# Mutating a minibinder against a Shewanellaceae thiol-specific antioxidant protein

The target, an alkyl hydroperoxide reductase/thiol-specific antioxidant/Mal allergen family protein from Shewanellaceae: MRLLKSALLFILFAGNLQAAEVLNVAPNFNLADPQGKMHTLAEYKGKPMIIHFWATWCPYCKKLQPGLESLRKEYANTDLQILGISFNEDEGAMPAETLKKRGIGFPTLINGESAAKSYGVPGTPTTVFINRGGEIVWVTNISDPNDPNLNAATEFILKN

The starting design, a 64-residue minibinder: MEIIDEGDYLIVKKDGYDYFFYYNPKTQELISQKYTKDGEFLSMEIQKVPEDKVKEAIIEVLNQ

Here is the predicted structure of the unmutated complex.
Amino acid sequence: MRLLKSALLFILFAGNLQAAEVLNVAPNFNLADPQGKMHTLAEYKGKPMIIHFWATWCPYCKKLQPGLESLRKEYANTDLQILGISFNEDEGAMPAETLKKRGIGFPTLINGESAAKSYGVPGTPTTVFINRGGEIVWVTNISDPNDPNLNAATEFILKN
Amino acid sequence: MEIIDEGDYLIVKKDGYDYFFYYNPKTQELISQKYTKDGEFLSMEIQKVPEDKVKEAIIEVLNQ
Repeated sequence: MRLLKSALLFILFAGNLQAAEVLNVAPNFNLADPQGKMHTLAEYKGKPMIIHFWATWCPYCKKLQPGLESLRKEYANTDLQILGISFNEDEGAMPAETLKKRGIGFPTLINGESAAKSYGVPGTPTTVFINRGGEIVWVTNISDPNDPNLNAATEFILKN
Repeated sequence: MEIIDEGDYLIVKKDGYDYFFYYNPKTQELISQKYTKDGEFLSMEIQKVPEDKVKEAIIEVLNQ
């Protein structure tokens, strides 16, 4: 985990020559869930959050998703929020049904193209870790559901 | 070179990369994504391609 380690170590060791790394404020979004209800970033204020940008056609998203589900279950007694944002879908795609069939219990918003652009998401999967202050602390393109940095980043945003 | 054809999509493992291809004939859009061999996303391209040119477009991506 270069960002988490670098940010922590860099702040502790980099004293006088470099400004501390400024964490980017997470862009807002205003997106529908599958029932047509609109959701915004503001409703997650103060909560640690993981946003999973994905598409139903993406097999590497399918590979990653059990790892994110494991985080949801492991941290079920915390205020951790895990939210999918599906984008670049074909007409008639059913993202929520797809997650359900895969045994994935976190919700997803749909038609997320505007949020993908605002977050600078280049493709799928992209996973964004947001601390309680609404700051992005890690953006990762990994698909390995067992990557230990998934847990490490989650612990970081839970405490900060 | 290894080719995995799932009907809905194609994965080509070449030169230490995974190349993913997904074509929608209704929109005529070819989605091409490149990954490391460990499955980390590297890049994406979306091209408007007539269905009869999809094989040619895929070959061009693989030879970049």

The site includes target W57 and the helical P59 and Y60, along with loops spanning F87–E91, P122–P125 and N141–S143. The binder lays its strands against W57, P59 and Y60, while its G39–F41 loop meets N141–S143. All structures and outcomes here come from computation, not measurement. Each candidate is made from the incumbent, the best design so far, and compared with it.

## 1. G39→L

G39→L ranks far worse than the incumbent. Binder G39 sits in a loop, where its backbone hydrogen-bonds to target S143. The leucine variant cannot be placed reliably on the target; perhaps the loop needs glycine's conformational freedom or lacks room for a side chain.

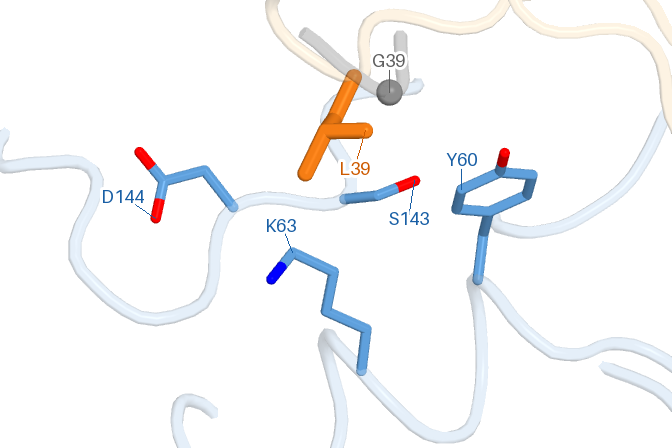
G39→L near target Y60, K63 and S143, with the old side chain gray, the new one orange and target residues blue. These views use one predicted model apiece and draw its polar contacts as dashes; some don't hold up in repeat predictions, and the text doesn't count them.

## 2. Y22→W

With Y22→W, computed binding goes down sharply. On the binder's third strand, Y22 rests against target W57 and D90 and hydrogen-bonds to D90. Tryptophan is bulkier and lacks the hydroxyl, which may suit the aspartate poorly, though the modelled complex is too uncertain to tell.

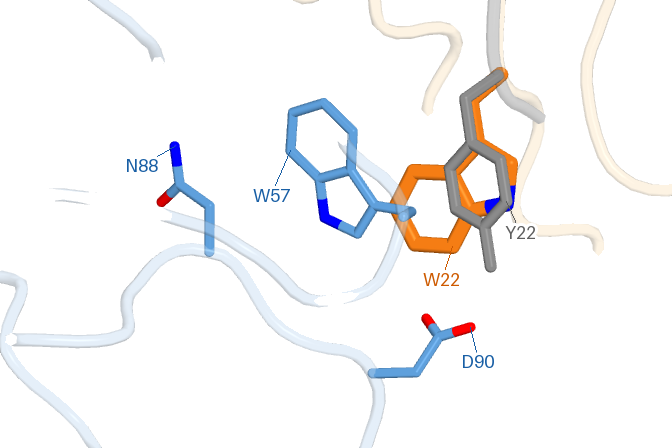
Y22→W beside target W57, N88 and D90.

## 3. E40→W

E40→W is greatly inferior by the score. Binder E40, in the loop, lies against target N141 and I142. A rigid indole may fit there less easily than a flexible glutamate, but no dependable pose emerges to explain the result.

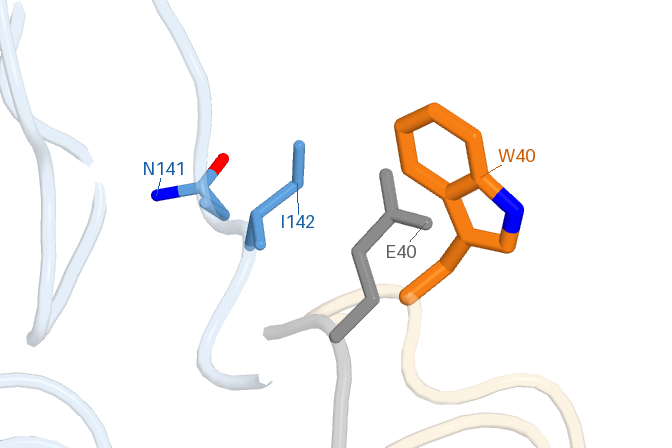
E40→W beside target N141 and I142.

## 4. Q33→D + E40→A + I46→L

Q33→D + E40→A + I46→L ranks much worse. Binder Q33, on the fourth strand, touches target W57 and hydrogen-bonds to T124, including its backbone. The shorter aspartate could not donate such bonds. Alanine also trims E40, while I46 only grazes target N88. The pose is uncertain, and no single mutation can be blamed.

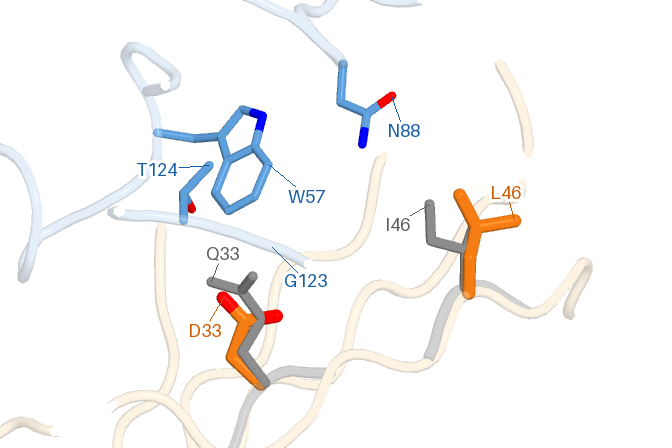
Q33→D and I46→L laid onto the incumbent's pose, near target W57, N88 and T124.

## 5. G39→H

Computed binding goes down with G39→H, and the binder's placement is doubtful. Histidine is polar where leucine is hydrophobic, yet both fall short, suggesting that the backbone's approach to target S143 matters more than side-chain chemistry.

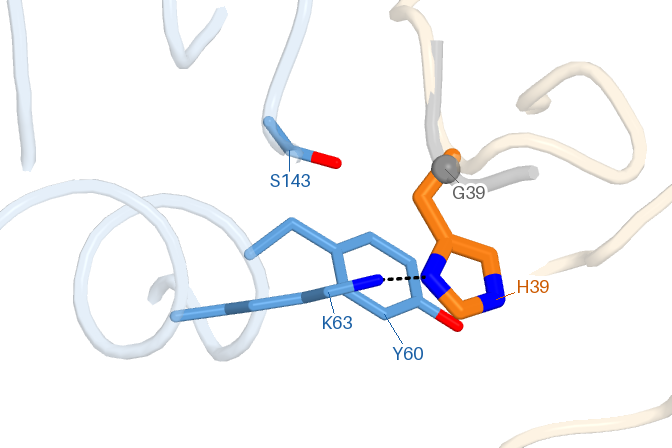
G39→H near target Y60, K63 and S143.

## 6. F20→H + Y35→D + E40→K

F20→H + Y35→D + E40→K is far inferior by the score. Binder F20 covers target W57 and P59, while Y35 leans on Y60 and hydrogen-bonds to the T124 backbone. The mutations make both positions more polar and reverse the charge at 40. Lost hydrophobic contact is a plausible cause, but the effects are inseparable and the pose unreliable.

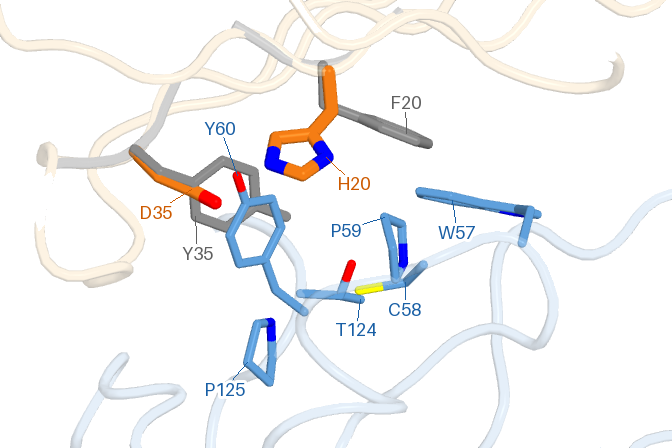
F20→H and Y35→D laid onto the incumbent's pose, near target W57, P59, Y60 and T124.

## 7. Y22→V

Y22→V sends computed binding steeply down, leaving no trustworthy pose. Valine suits a strand, but it is short and offers target D90 no polar partner, so it probably cannot do both of tyrosine's jobs.

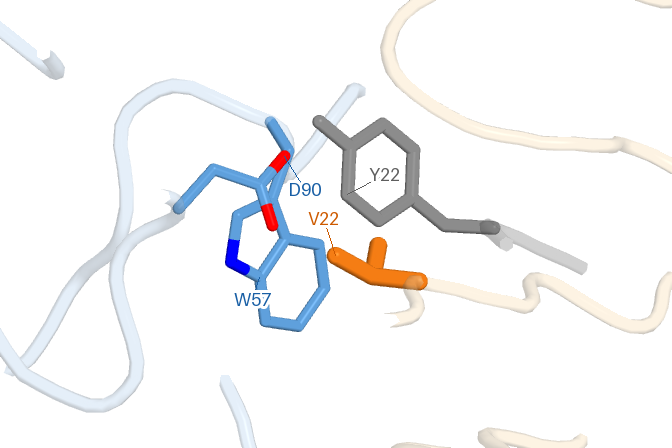
Y22→V beside target W57 and D90.

## 8. Y22→L

Y22→L ranks far worse, with the complex poorly defined. Leucine reaches farther than valine and could touch target W57, but its side chain cannot hydrogen-bond to D90. Hydrophobic bulk alone seems insufficient here.

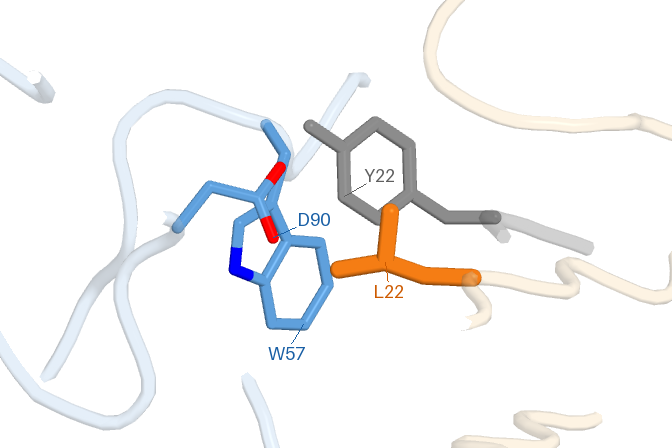
Y22→L beside target W57 and D90.

## 9. Y22→S + F41→Y + I46→L

By the score, Y22→S + F41→Y + I46→L is much inferior. Serine keeps a hydroxyl at 22 without tyrosine's reach. Binder F41 nestles against target P122–T124 and N141, where an added hydroxyl might be crowded. With I46 also changed and no clear pose, the cause stays open.

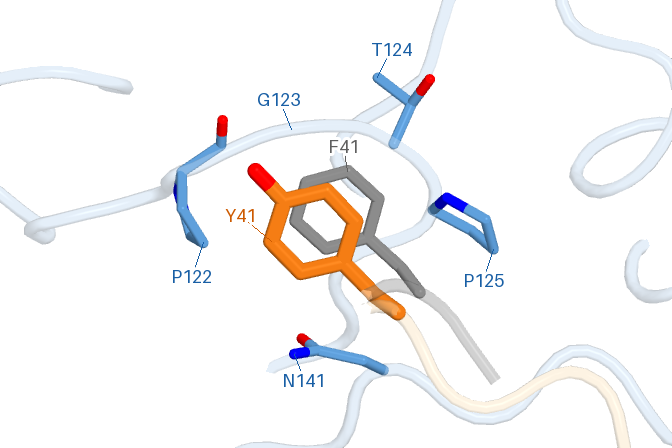
F41→Y laid onto the incumbent's pose, near target P122–P125 and N141.

## 10. Y22→K + G39→S + E40→D

Computed binding goes down a long way with Y22→K + G39→S + E40→D. Lysine could in principle pair with target D90, but the binder's loop simultaneously loses its glycine and has its glutamate shortened. The candidate docks without confidence and says little about lysine itself.

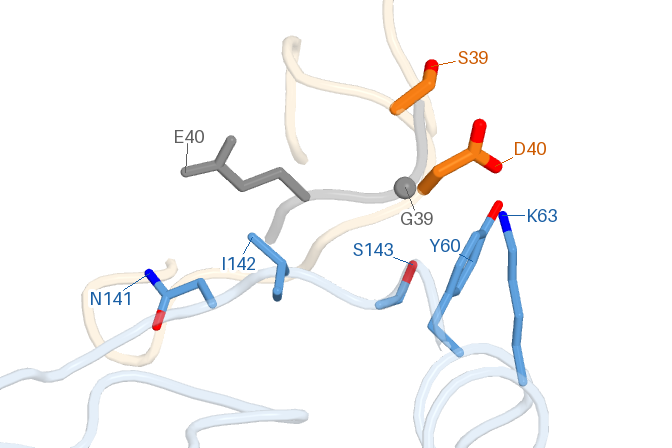
G39→S and E40→D laid onto the incumbent's pose, near target N141, I142 and S143.

## 11. Q47→R

Q47→R ranks about level with the incumbent and is not kept. Neither side chain at this position on the binder's fifth strand makes lasting contact with the target, which probably explains the indifference.

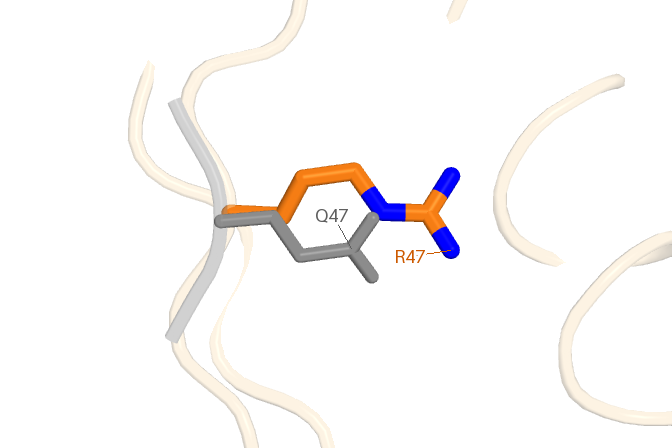
Q47→R, with no target residue close enough to be drawn.

## 12. M44→F

M44→F is far inferior by the score. Binder M44, on the fifth strand, rests on target G123. Methionine can bend to follow the target's backbone there, whereas a stiff ring may not fit, although no reliable pose confirms this.

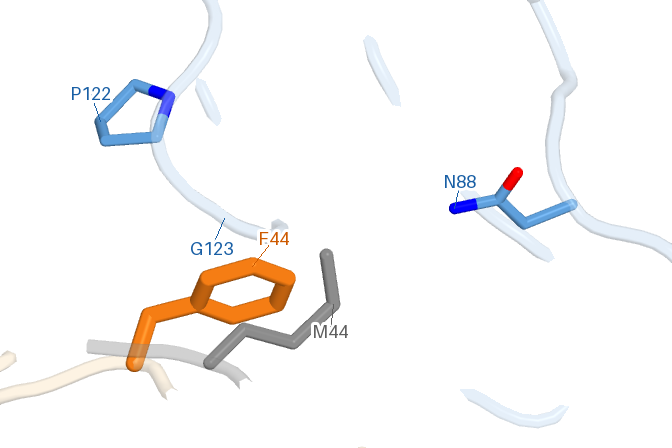
M44→F near target N88, P122 and G123.

## 13. F20→H + Y22→T + N24→T

F20→H + Y22→T + N24→T ranks much worse. Binder Y22 and N24 both hydrogen-bond to target D90, and threonines may be too short to replace them. Histidine also puts a more polar ring by W57 and P59. The placement is uncertain, and any of these could contribute.

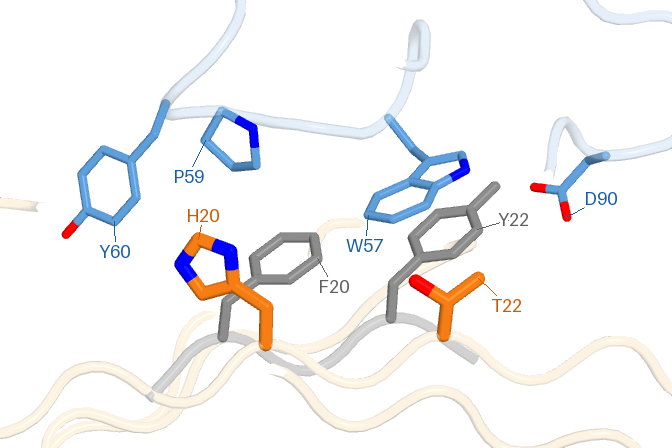
F20→H and Y22→T near target W57, P59, Y60 and D90.

## 14. Y35→R

Y35→R brings computed binding down. Binder Y35 combines ring contact with target Y60 and a hydrogen bond to the T124 backbone. Arginine can donate hydrogen bonds but may not reproduce that geometry; its own contacts cannot be established.

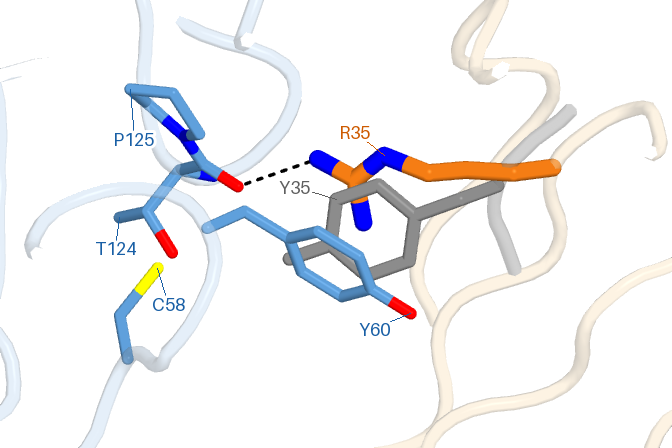
Y35→R near target C58, Y60, T124 and P125.

## 15. G39→F

G39→F ranks worse, with an unsettled pose. Phenylalanine joins leucine and histidine in falling short of glycine, supporting the inference that the binder's loop has little tolerance for bulk near target S143.

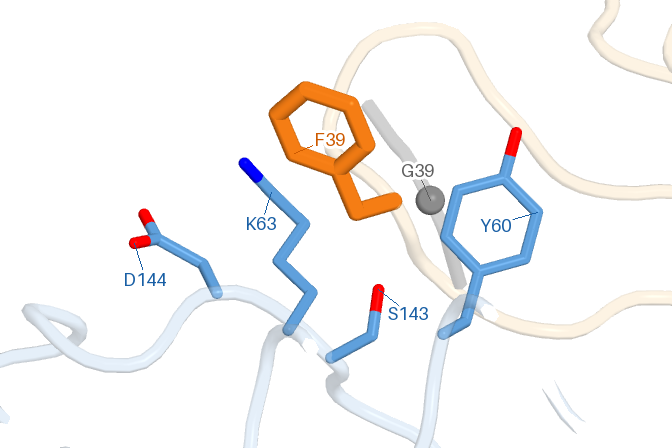
G39→F near target Y60, K63 and S143.

## 16. N24→R

With N24→R, computed binding goes up sharply, and the candidate becomes the incumbent. On the binder's third strand, N24 only hydrogen-bonded to target D90. R24 forms a salt bridge with D90, lies along N88, and hydrogen-bonds to N88, including its backbone. Arginine's reach and positive charge appear well suited to this acidic loop. Elsewhere, binder G39 gains a backbone-to-backbone bond with target S143.

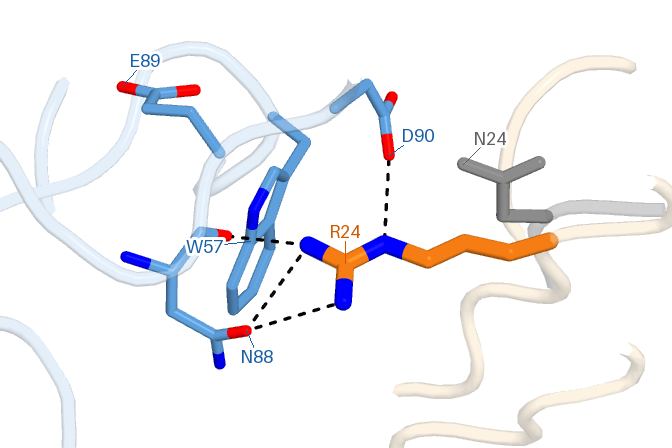
N24→R beside target W57, N88, E89 and D90.

## 17. Y22→L

Y22→L, now alongside R24, is far inferior by the score. Binder L22 still touches target W57 but loses all contact with D90. Binder I11 also leaves target Y60, and G39 loses its new bond to S143. Even with R24 present, position 22 appears to need its own polar link to D90.

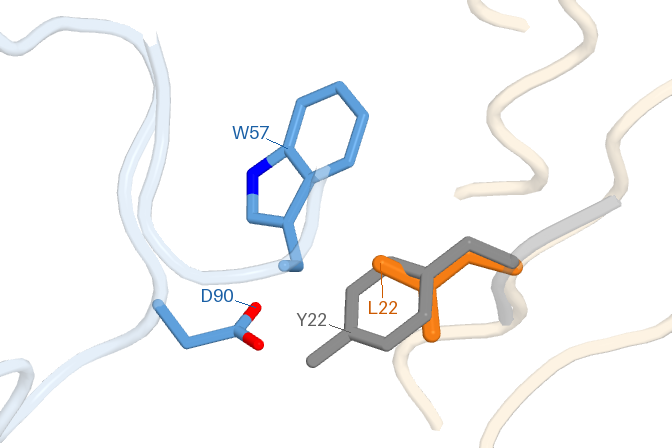
Y22→L beside target W57 and D90.

## 18. F41→V

F41→V ranks better and joins R24 in the incumbent. Binder V41 gives up phenylalanine's contact with target P122, keeps G123 and N141, and picks up T124, with further backbone hydrogen bonding to N141. Binder M44 now bonds backbone to backbone with target P122, and R24 reaches the E89 backbone, though binder D18 stops pressing against target Y60. The smaller side chain may let the two backbones settle closer.

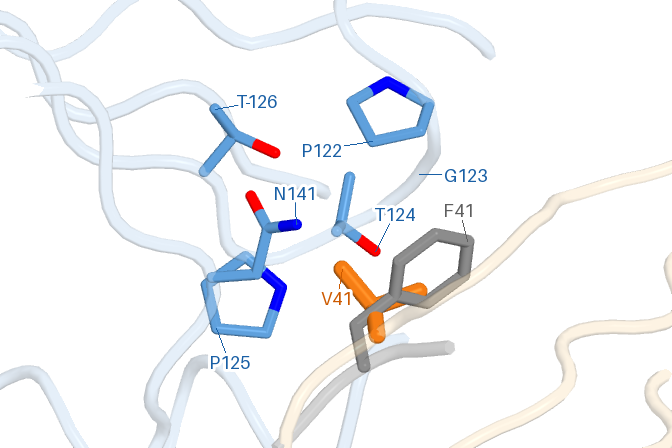
F41→V near target P122–T126 and N141.

## 19. Y22→R + I46→T + Q47→R

Y22→R + I46→T + Q47→R is superior by the score, and all three mutations are kept. Binder R22 stays against target W57 and replaces tyrosine's hydrogen bond to D90 with a salt bridge. T46 hydrogen-bonds to target N88, which isoleucine only brushed, while R47 makes no lasting contact. Binder M44 gains contact with target W57, although I11 leaves Y60 and R24 no longer presses on D90, keeping only their salt bridge. R22 and T46 are plausible contributors, but neither is tested alone.

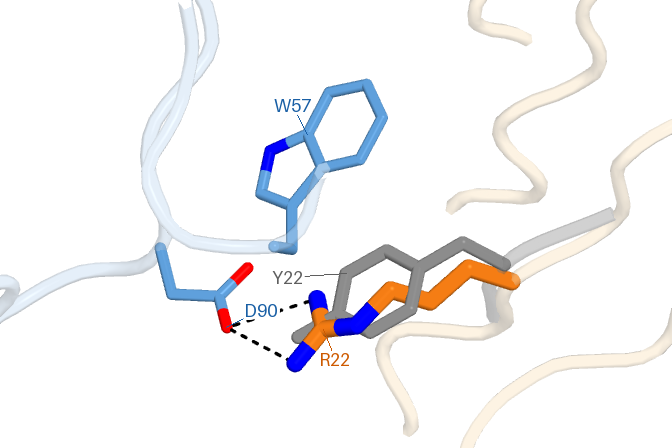
Y22→R beside target W57 and D90.

## What this target wants

The best design carries Y22→R + N24→R + F41→V + I46→T + Q47→R. It ranks far better than the start, and its interface is predicted with confidence.

Its sequence: MEIIDEGDYLIVKKDGYDYFFRYRPKTQELISQKYTKDGEVLSMETRKVPEDKVKEAIIEVLNQ

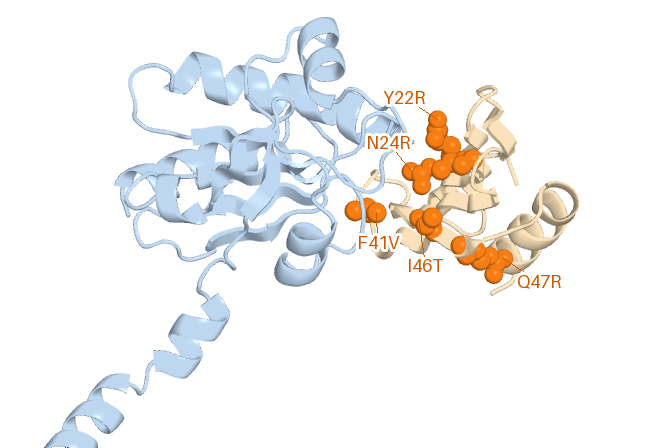
The whole final complex, with the target pale blue, the binder pale orange and side chains that differ from the start as orange spheres.

The predictions favor long, positive side chains facing the target's N88–D90 loop. Arginine at binder position 24 brings the clearest gain. Position 22 does best when it both covers target W57 and bonds to D90, as tyrosine and arginine do. Threonine at 46 offers N88 a polar partner, though its separate value is unknown, and position 47 appears to matter little.

In the model, binder F20, I31, Q33 and M44 also surround target W57, while Y9 and F20 cover P59, and D18 and Y35 engage Y60. Q33 and Y35 supply hydrogen bonds to target T124. Along target P122–T124 and N141–S143, where backbone bonds abound, the predictions favor glycine at binder position 39, glutamate at 40, compact valine at 41 and flexible methionine at 44.

They argue against bulk at 39, tryptophan at 22 or 40, purely aliphatic side chains at 22, arginine at 35 and phenylalanine at 44.